The target is the archaeal small ribosomal subunit protein eS24.

Target sequence: MNVDIISEEENPMLHRTDIRFETVHDEATPSRLSVRDSLAAKLDKASEEVVVHELNTKFGMRKTIGYAKVYDSAGDALDVEQDHMLERNKIGDDDA

Starting binder sequence: SLERVIVRIYRAKKKVRRLGADDSEFRSIFKEMVSKYDQWKYVERNPDQVSPDERRNLRNSAESTYERGKRLLKRYKKLLSQ

The structures and binding effects described here may be plausible, but all are predictions and none is measured.

The first design is V7P+F26L. In the binder's first helix, V7 packs against target M13, while F26 in the second helix makes no lasting contact with the target. For V7P+F26L, predicted binding is higher. P7 still lies against M13, L26 still has no partner, and binder F30 loses contact with target L14. These contacts do not explain the gain, and neither substitution can be credited alone. This design becomes the parent sequence, the best so far and the basis for further changes.

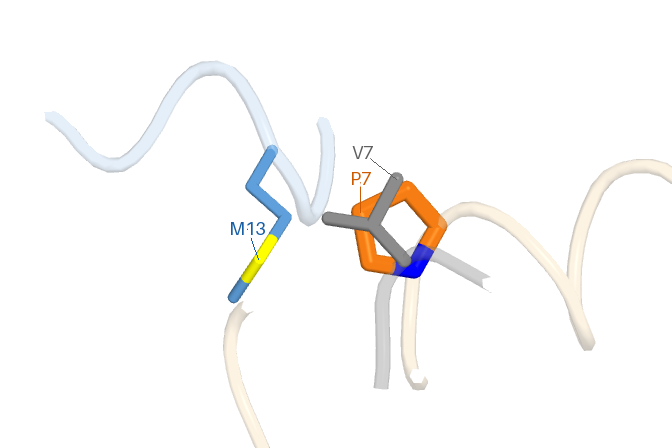
V7P beside target M13, with the old side chain in gray, the new one in orange and target residues in blue. Only one of the repeated predictions is pictured each time, with dashes for its possible hydrogen bonds; only those that persist from model to model count as bonds in the text.

F30V+D38W changes two positions in the second helix. F30 rests on target V80, and D38 forms salt bridges with target R16 and K69 while sitting near the like charge of target D18. Introducing the pair lowers predicted affinity sharply. No reliable bound arrangement emerges, so the cause is uncertain. Valine may be too short to replace the ring, and tryptophan puts neutral bulk where an acid met two positive charges.

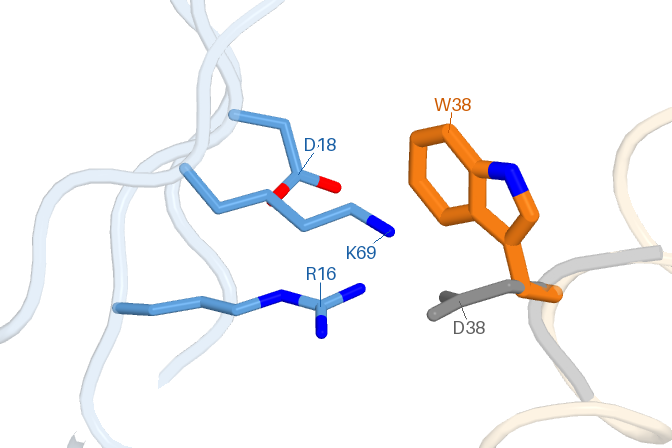
D38W, overlaid on the earlier design's pose, with target R16, D18 and K69.

K31N replaces a second-helix lysine that hydrogen bonds to the backbone of target L78 and E81, touches target E81 and Q82, and forms a salt bridge with target D83. The substitution weakens predicted affinity. N31 merely rests against Q82. Binder K13 also trades its salt bridge with target D79 for a backbone hydrogen bond, and binder V34 loses target V80. Asparagine probably lacks the reach and charge to serve this stretch of the target.

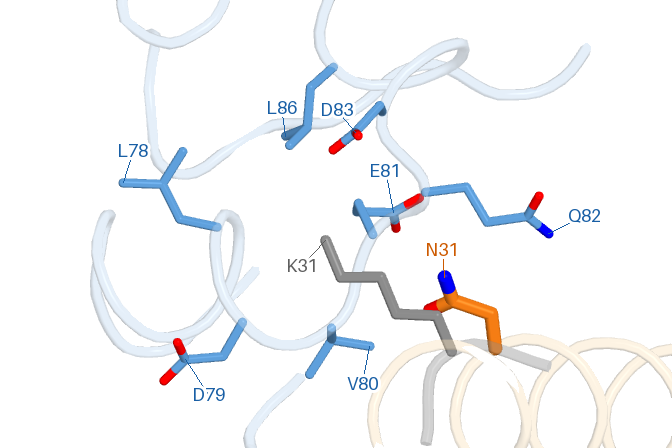
K31N with target residues L78 through D83.

F30Y adds a hydroxyl to the binder ring that lies on target V80. What it does to modelled binding is strengthen it. Y30 packs against target D79 as well as V80. Binder Y10 shifts from those two residues to target D76, while binder E3 and I6 pick up target M13 and L14, respectively. A ring with a polar tip may suit this partly acidic, partly hydrophobic surface, though the neighboring shifts could matter as much. F30Y joins the parent sequence.

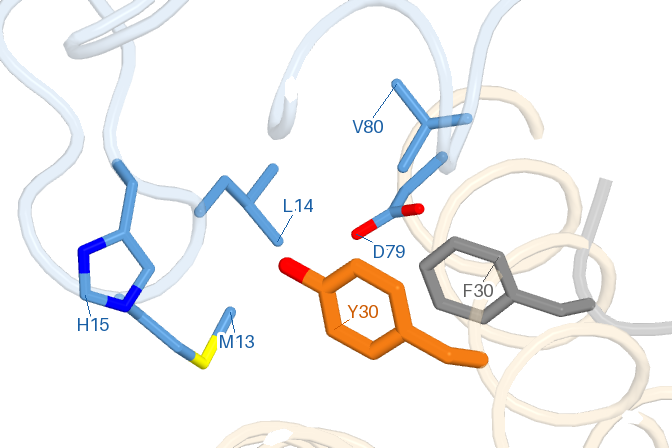
F30Y with target M13, L14, H15, D79 and V80.

E3F+K31F places an aromatic ring in each helix. E3 lies against target M13, and K31 now touches target V80 and Q82 and hydrogen bonds to the backbone of target E81. Predicted affinity comes out far down, and the binder cannot be placed with confidence. Phenylalanine cannot supply the lysine's hydrogen bond, which is a plausible cause, but E3F may contribute too.

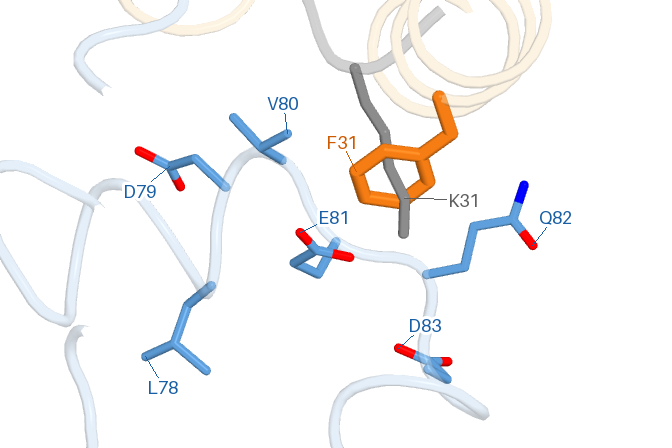
K31F with target residues L78 through D83.

V34A+D38E shortens one side chain and lengthens another, a helical turn apart. V34 sits against target L14 and V80, and D38 pairs with target R16 and K69. For this design, computed binding is higher. A34 keeps both hydrophobic partners, and E38 keeps both salt bridges while also packing on L14. Binder K31 regains its links to target L78 and D83 and touches target D79, although binder I6 loses L14. The smaller alanine may let the helix settle while glutamate adds reach, but their contributions are not separated here. Both enter the parent sequence.

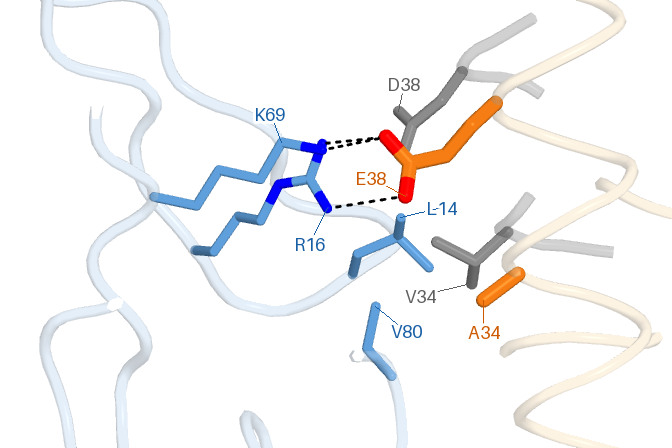
V34A+D38E with target L14, R16, K69 and V80.

Next comes K31L+A34G. K31 bonds to the backbone of target L78 and E81, packs on target D79 and V80, and pairs with target D83; A34 touches target L14 and V80. Introducing these substitutions greatly lowers expected affinity, and no trustworthy pose is found. Leucine cannot make the lysine's polar contacts, while glycine removes a packing methyl group and tends to loosen helices. Either could be responsible.

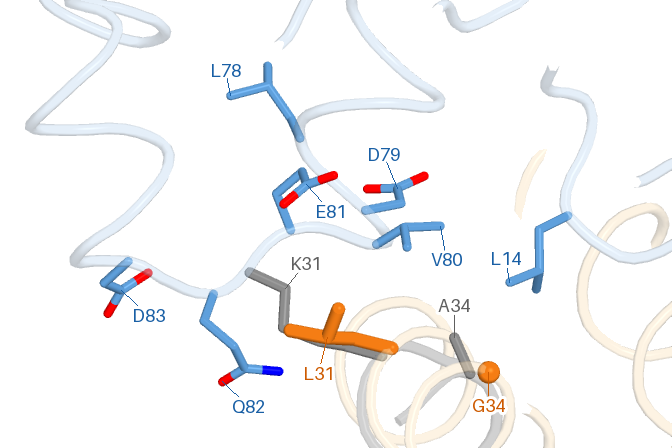
K31L+A34G, overlaid on the earlier design's pose, with target L14 and L78 through D83.

Y37R replaces a second-helix tyrosine whose ring lies over target M13 and L14. This substitution severely weakens predicted affinity. The complex is too uncertain for new contacts to be assigned. A flexible, charged arginine is probably a poor substitute for a flat ring on these two hydrophobic loop residues.

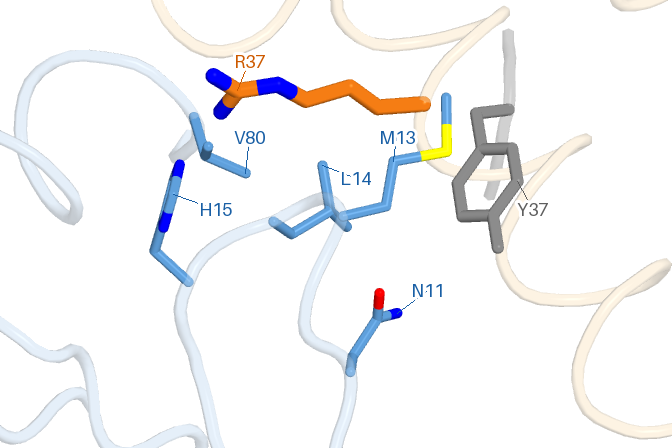
Y37R with target N11, M13, L14, H15 and V80.

Y10K+E38D again alters both helices. Y10 packs against target H15 and D76 and hydrogen bonds to D76, while E38 touches target L14 and pairs with target R16 and K69. What the pair does to predicted binding is weaken it. K10 stays on H15 and forms salt bridges with target D76 and D79. D38 retains its salt bridges but no longer reaches L14, and binder Y30, K31 and A34 all lose target V80. Added charge pairs apparently do not make up for lost packing, though the loss cannot be assigned to one substitution. The parent sequence keeps Y10 and E38.

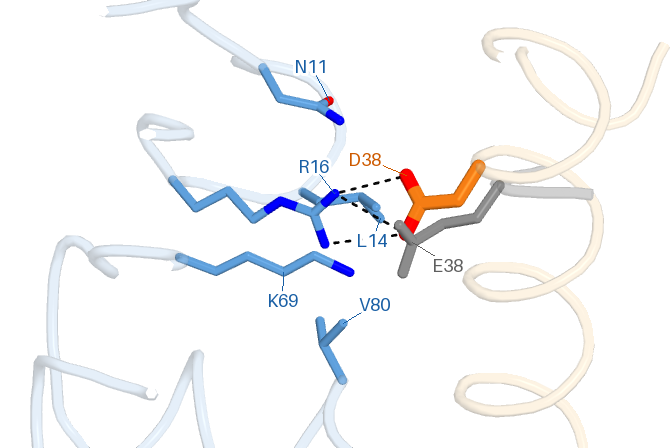
E38D with target N11, L14, R16, K69 and V80.

Y30F removes the hydroxyl from the binder ring that packs on target D79 and V80. Predicted affinity comes out roughly level. F30 keeps D79 but not V80. Since tyrosine helped in an earlier parent sequence, its advantage seems to depend on the surrounding residues, and the hydroxyl looks dispensable here. Y30 is retained.

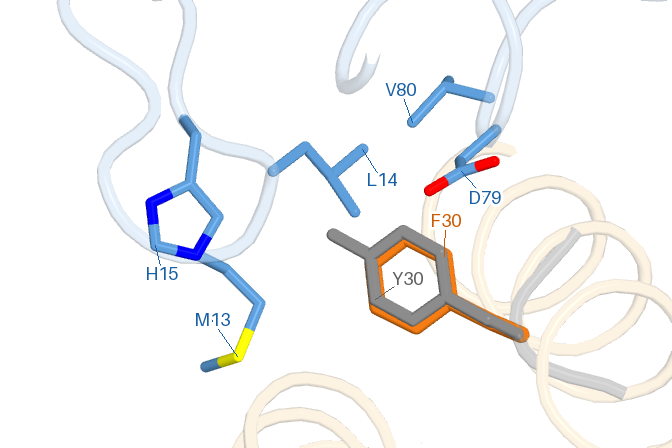
Y30F with target M13, L14, H15, D79 and V80.

E38P changes the binder glutamate that touches target L14 and bridges to target R16 and K69. For E38P, modelled binding is much lower. P38 still contacts L14, but both salt bridges disappear, and binder K31 loses its hydrogen bond to target L78. The missing negative charge is a likely cause, and proline may also distort the second helix.

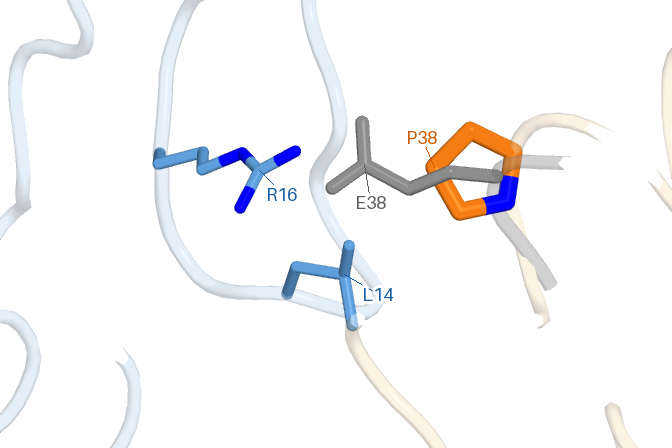
E38P with target L14 and R16, the old binder overlaid on the new pose.

K31V is a single change to the binder lysine that engages target L78 through E81 and D83. Introducing it lowers predicted affinity drastically. V31 has none of those contacts and lies against target L14 instead. Binder A34 loses target V80 and binder E38 loses L14, suggesting that the helix has shifted. Together with K31N, this points to the lysine's long, positively charged side chain as an anchor.

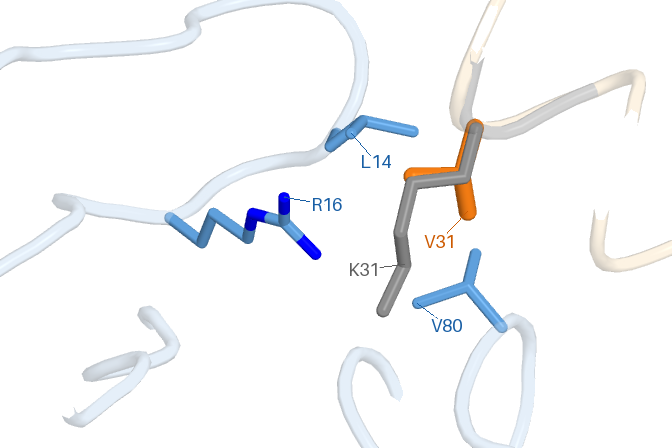
K31V with target L14, R16 and V80, the old binder overlaid on the new pose.

K31L+Y37W changes that same lysine along with the binder tyrosine covering target M13 and L14. The combination greatly weakens expected affinity. L31 touches only target V80, and W37 only M13. Binder E3 and P7 lose M13, and binder Y30 loses target D79. Binder R17 and R27 make new polar contacts with D79, but binder D23 brings a like charge close to it. Losing the lysine could account for this rearrangement, so the design says little about tryptophan alone.

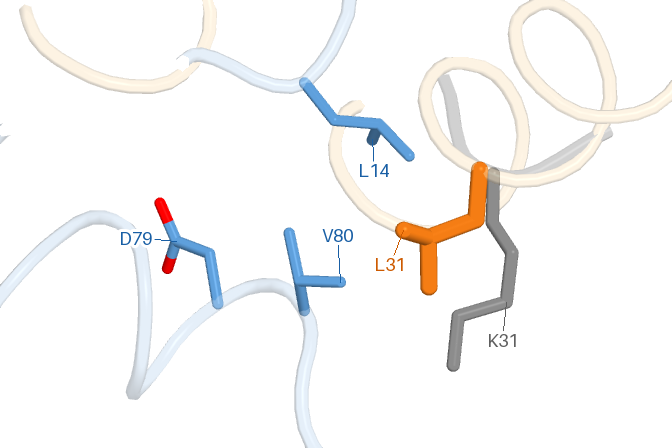
K31L with target L14, D79 and V80, the old binder overlaid on the new pose.

K31S+R45H replaces two basic residues in the second helix: K31, with its network around target L78 to D83, and R45, which forms a salt bridge with target E9. The effect on computed binding is to weaken it severely. S31 makes just one hydrogen bond, to the backbone of target D79, and H45 finds no consistent partner. Both salt bridges are gone, which probably matters, but the share due to R45H is unknown.

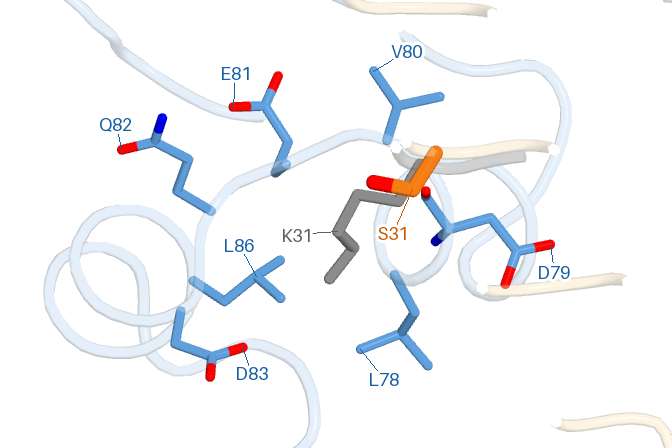
K31S with target residues L78 through D83.

E3S shortens a residue near the start of the first helix that packs against target M13. Predicted affinity is essentially flat. S3 only grazes M13, so the glutamate's contact appears to contribute little. The parent sequence keeps E3.

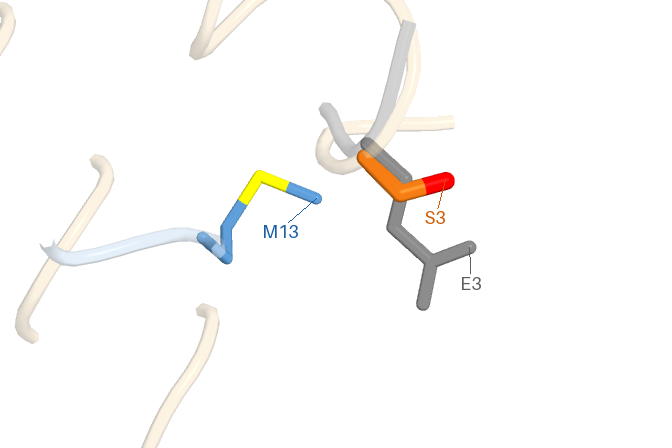
E3S beside target M13.

I6S changes a binder isoleucine one turn further along, which also rests on target M13. For I6S, predicted binding is lower. S6 scarcely reaches M13, while binder Y30 loses target V80 and binder A34 loses target L14. The hydrophobic bulk of isoleucine probably both covers the methionine and helps hold the helices in position, so I6 stays.

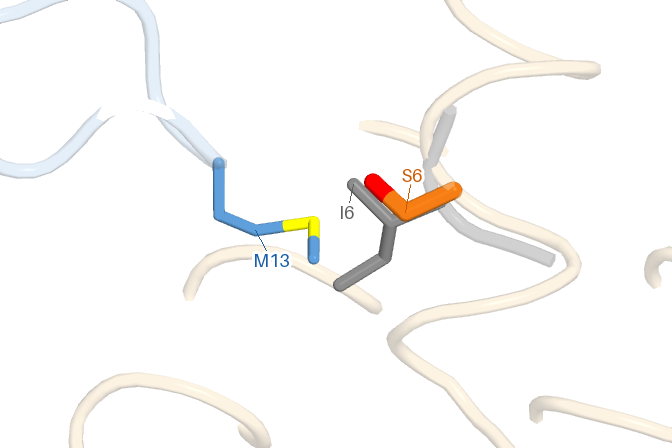
I6S beside target M13.

The best design overall is V7P+F26L+F30Y+V34A+D38E. It is predicted to bind far better than the starting binder, and its interface is modelled with confidence.

Final binder sequence: SLERVIPRIYRAKKKVRRLGADDSELRSIYKEMASKYEQWKYVERNPDQVSPDERRNLRNSAESTYERGKRLLKRYKKLLSQ

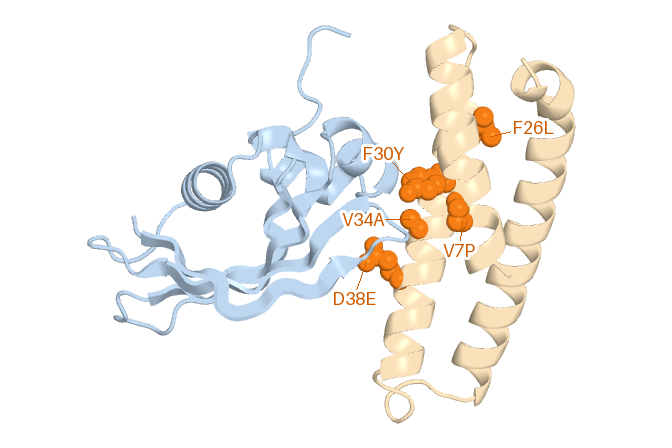
The whole final complex, with the target in pale blue, the binder in pale orange and side chains that differ from the start as orange spheres.

The predictions favor a binder that covers target M13, L14 and V80 with close packing and matches the charges around them. On the binder, that means a hydrophobic residue such as isoleucine at 6, tyrosine at 37, and an aromatic ring at 30, where tyrosine and phenylalanine are about equal in the final background. Proline at 7 and alanine at 34 fit this surface, though each arrives with another substitution. Position 3 tolerates serine.

Among the polar contacts, the clearest preference is for lysine at binder position 31, reaching the backbone of target L78 and E81 and the charge of target D83. Position 38 favors an acid facing target R16 and K69, with glutamate also able to touch L14. Binder Y10 against target H15 and D76, and binder R45 against target E9, are worth keeping, although neither is tested alone. The predictions argue against short or uncharged replacements for K31, arginine at 37, proline at 38, serine at 6, and gaining salt bridges at the expense of packing.